Side-chain substitutions in a minibinder for a uracil-DNA glycosylase-like protein

The target was a uracil-DNA glycosylase-like domain-containing protein.

Target sequence: MARRMREEAFRVEQEQERYAPHVRPINEMVDILRDQDERGWMPHVAPWHGGAEARVLSILRDPGPKTQEGAGSGFLCVENDDPTAELQAQIFEEAGIAPRDVTPWNAYPWYINRSPNAAELQAGAEVLKQLLGLMPKAEVVLLQGNEAQDVWRRLLKTRPEAVRDRTLEVVSTYHPGRQALFVRDPEERARRAQHRIDSYQKVGDALRGRGGQL

Starting binder sequence: MKVSDGDLEFSSLFFSDRLSDKDIESMFRVLDKFGIKDKDDPKFAVFWREIVEGGLEEELFELLRKIQ

All structures and binding changes described here were predicted by computer, and none was measured in the laboratory.

The first variant carried the binder substitution D21Y, which was predicted to impair binding. In the starting design, D21 on the second helix formed a salt bridge with target R178. With tyrosine there, the binder could not be placed reliably, plausibly because a neutral ring could not replace the charge pair. The starting design remained the incumbent, the best design so far.

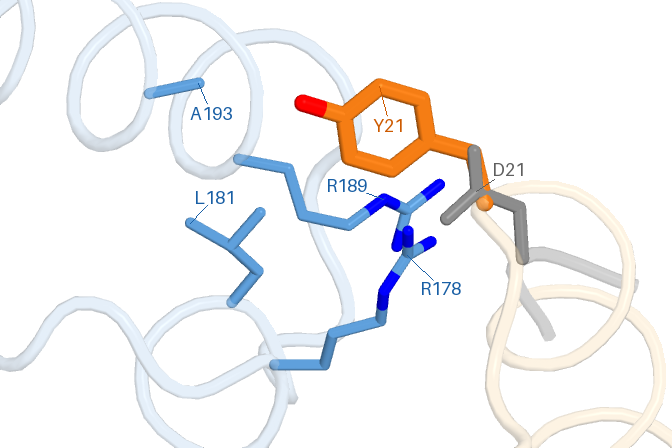
D21Y is shown near target R178, L181 and R189, with the old side chain gray, the new one orange and target residues blue. Here and below, any dashes link polar atoms that lie close in one sampled model; a bond that most other predictions lack is treated as absent in the text.

The predicted outcome of F15S for engagement of the target was essentially no change. F15, on the binder's first helix, had rested against target Q179 and F182, whereas serine only grazed the region around target P83. Binder D17 lost its contact with P83, but binder F14 moved against target R178, Q179 and F182, perhaps standing in for the missing ring. The substitution was not kept.

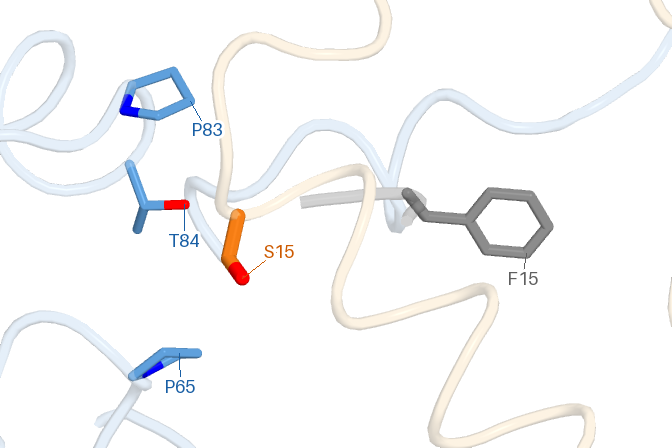
F15S is shown near target P65, P83 and T84, with the old binder laid onto the new pose.

After K37N, modelled binding of the target deteriorated sharply. K37, in a binder loop, had hydrogen-bonded to target R184, and the variant had no dependable pose. That bond came from the backbone, which asparagine also has, so the contacts did not explain the loss.

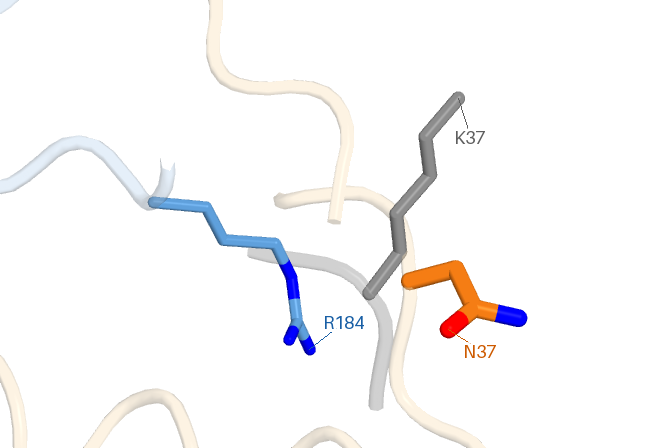
K37N is shown beside target R184, with the variant laid onto the earlier design's pose.

In this binder, I24H reduced predicted binding. I24 on the second helix had lain against target F182 and R189, and the model could not settle on a placement for the histidine variant. A flat, more polar ring was probably a poor substitute for a branched hydrocarbon here. The incumbent stood.

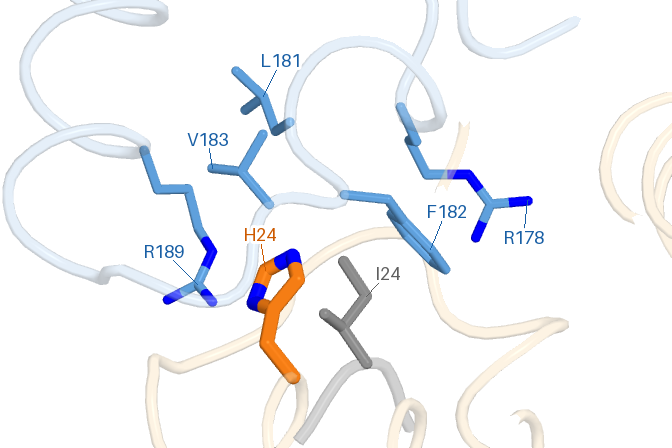
I24H is shown among target L181, F182, V183 and R189.

S16M was computed to bring a large improvement. Serine on the first helix had only brushed target R178 and Q179, while methionine packed against Q179 and F182, suggesting that a longer, nonpolar side chain could reach unused surface. The pose also shifted: binder F10, L13 and F14 gained contacts with target N113, Q179 and P65, respectively, while binder F15 left target F182 and binder D17 left target P83. This variant became the incumbent.

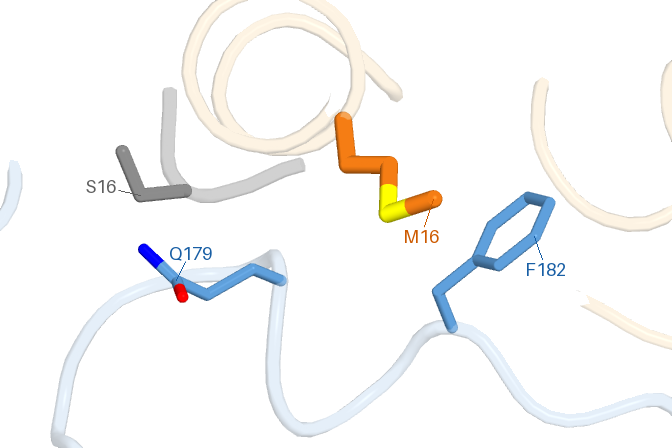
S16M is shown with target Q179 and F182, with the old binder laid onto the new pose.

The expected result of F10D was about the same engagement as the incumbent's. The phenylalanine on the first helix had leaned on target N113, and aspartate made only glancing contact with target Y111 and N113. The ring's packing therefore seemed to contribute little. F10D was not carried forward.

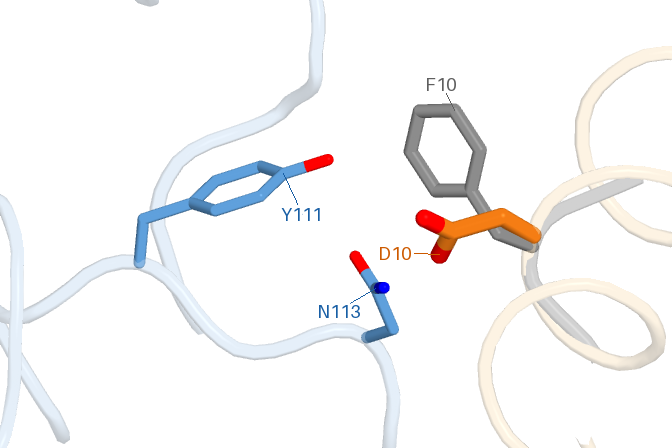
F10D is shown near target Y111 and N113, with the old binder laid onto the new pose.

Following I24A, predicted binding fell steeply. In the incumbent, binder I24 nestled against target L181, F182 and R189, but with alanine no trustworthy pose emerged. Taken with the histidine result, this suggested that the position needed both bulk and nonpolar character.

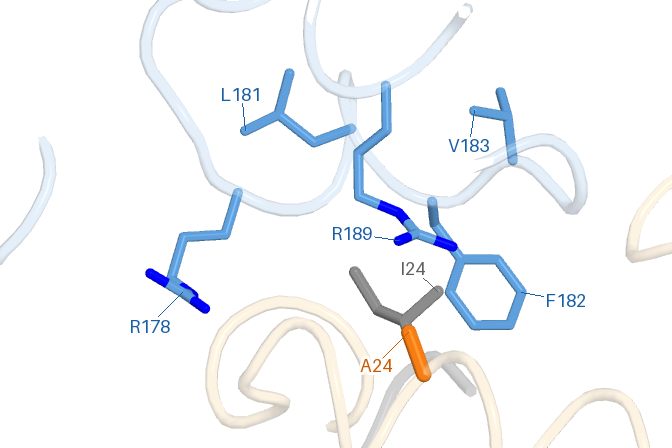
I24A is shown among target L181, F182, V183 and R189.

The pair L13K+K39Y reduced computed binding. On the first helix, K13 kept the leucine's contact with target Q179 but brought a positive charge close to target R61. In the binder loop, Y39 kept the contact with target F182 and added packing and a hydrogen bond to Q179. Elsewhere, binder F14 and L19 lost their contacts with target P65 and F182, respectively, and binder D17 traded a hydrogen bond to the Q179 backbone for contact with target P83. Repulsion may have contributed, but neither substitution was tested alone, and neither was kept.

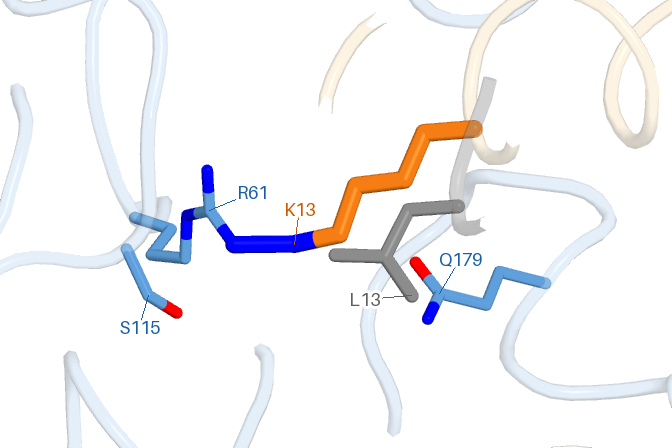
L13K is shown with target R61, S115 and Q179.

For M27R, the prediction was a severe impairment. M27 on the second helix was one of several nonpolar binder residues gathered around target F182, and the arginine variant could not be positioned with confidence. Burying a charge in that cluster was probably too costly.

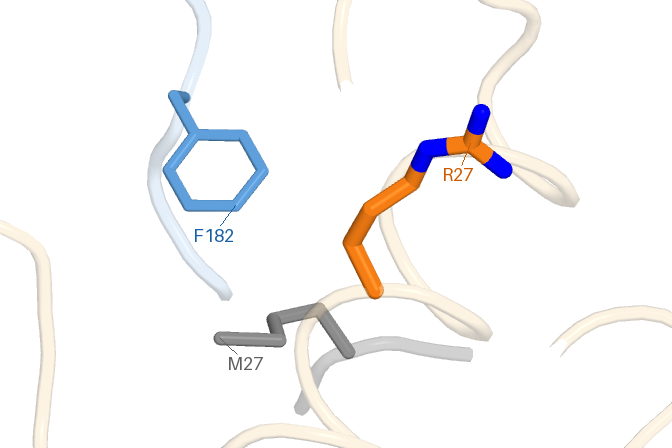
M27R is shown beside target F182.

The modelled outcome of F10Y+F28V was a large loss. Binder F10 had touched target N113, and F28 on the second helix had covered target F182, V183 and R184. The variant's placement was uncertain. Since position 10 had tolerated aspartate, shrinking F28 was the likelier cause, although no variant isolated it.

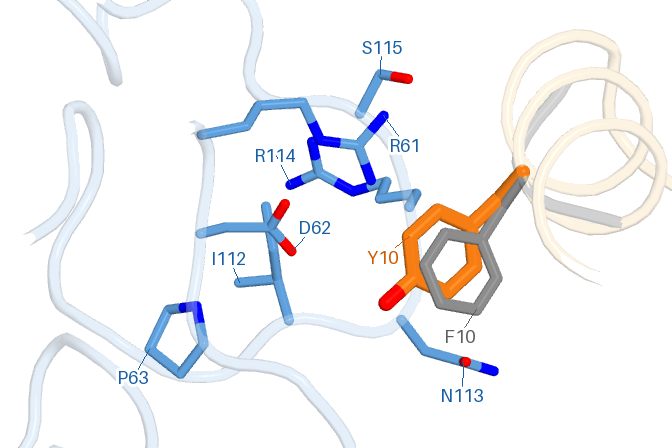
F10Y is shown near target R61, D62 and N113, with the variant laid onto the earlier design's pose.

With M16E, expected binding of the target deteriorated. Methionine had packed against target Q179 and F182, whereas glutamate merely skimmed target T84, H175 and G177 to Q179. The pose shifted, and binder F10, L13 and F14 lost the contacts that had arrived with S16M. Like serine, glutamate apparently lacked the nonpolar reach to seat the first helix. The S16M design remained the incumbent.

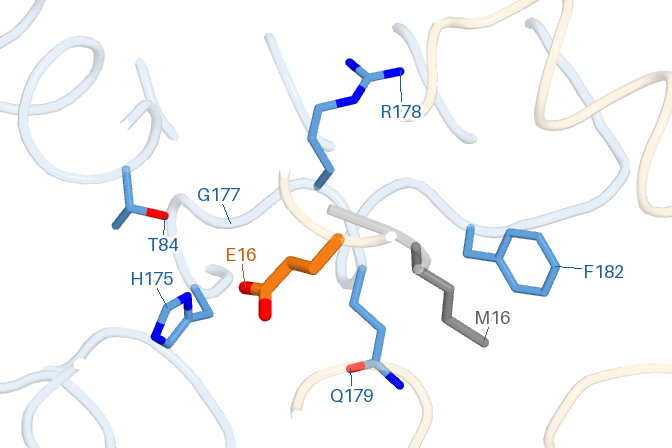
M16E is shown near target T84, H175, Q179 and F182.

In this binder, F10R boosted predicted binding. Arginine preserved the packing against target N113 and added a salt bridge to target D62 and a hydrogen bond to the backbone of target I112. These bonds, which neither a phenylalanine nor an aspartate side chain could supply, seemed to outweigh the nearby positive charge of target R61. The variant, carrying S16M+F10R, became the incumbent.

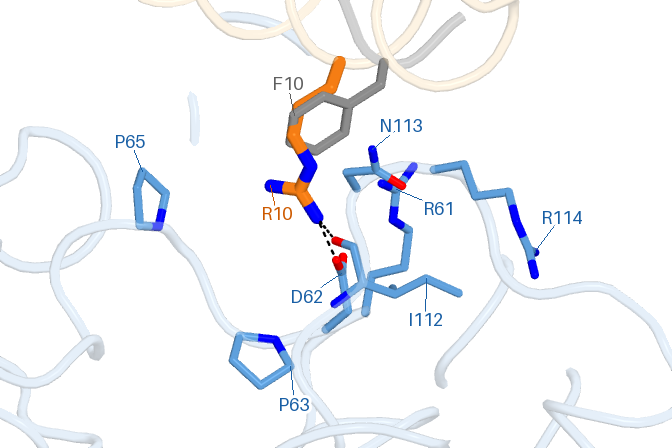
F10R is shown with target R61, D62, I112 and N113.

D17F was modelled as an impairment. D17 on the first helix had hydrogen-bonded to the backbone of target R178 and Q179 and to the Q179 side chain. In a different pose, phenylalanine lay against target G177, R178, L181 and A193, with its own backbone bonded to R178. The new packing apparently did not repay the loss of the carboxylate's hydrogen bonds, and D17 was retained.

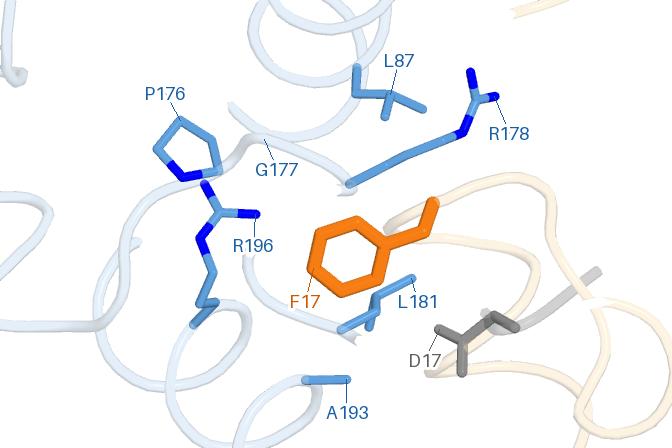
D17F is shown near target G177, R178, L181 and A193, with the old binder laid onto the new pose.

The computed outcome of S20T+L31Q for engagement was a heavy loss. At binder loop position 20, serine and threonine alike scarcely reached target R178. On the second helix, L31 had packed against target F182, which glutamine hardly touched. Binder L19 also lost contact with F182 and binder D17 lost its bond to the target Q179 backbone, although binder E9 gained contact with target R114. A loosened nonpolar cluster was a plausible cause, but the two substitutions were not tested separately. The incumbent was unchanged.

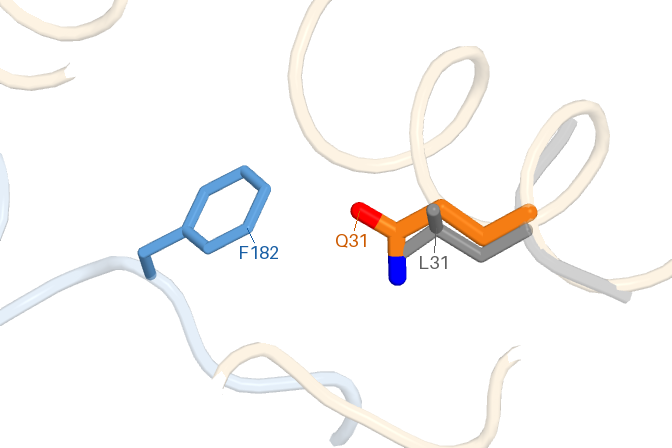
L31Q is shown beside target F182.

After D7E+F14E, predicted binding of the target improved. Both positions lay on the first helix, where D7 had hydrogen-bonded to target N113 and F14 had rested on target P65. Each glutamate made only slight contact with the same partner, so these contacts did not account for the gain, and neither substitution could be credited alone. Both were carried forward.

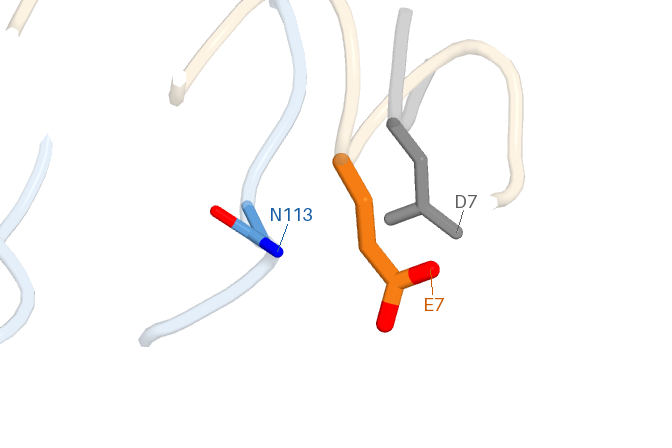
D7E is shown beside target N113.

The best design overall thus carried D7E+F10R+F14E+S16M. Its interface was modelled with confidence, and it was predicted to bind far better than the starting design.

Final binder sequence: MKVSDGELERSSLEFMDRLSDKDIESMFRVLDKFGIKDKDDPKFAVFWREIVEGGLEEELFELLRKIQ

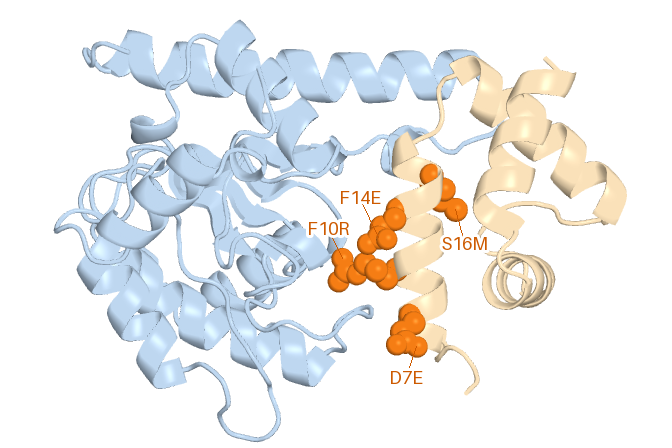
The final complex is shown with the target pale blue, the binder pale orange and the side chains that differ from the start as orange spheres.

Above all, the predictions favored a nonpolar enclosure for target F182, built from binder M16, L19, I24, M27 and F28, with K39 alongside. Position 16 did best with a long hydrophobic side chain, position 24 with a bulky aliphatic one and position 27 with uncharged methionine. The case for keeping aromatic F28, and leucines at 13 and 31, rested on paired substitutions.

Around that core, the predictions favored complementary charges and hydrogen bonds. In the final model, binder E9, D21, E25 and D32 paired with target R61, R178, R189 and R184, respectively, although only D21 among them was varied. Binder R10 paired with target D62, and binder D17 bonded to target T84, R178 and Q179. The binder's loops added backbone bonds, from L19 to target R178 and from I36 and K37 to target R184. Aromatic rings at binder positions 10, 14 and 15 appeared dispensable in the designs where they were replaced. The predictions disfavored small, polar or charged replacements in the cluster around target F182, aromatic rings in place of binder D17 or D21, and asparagine in place of binder K37.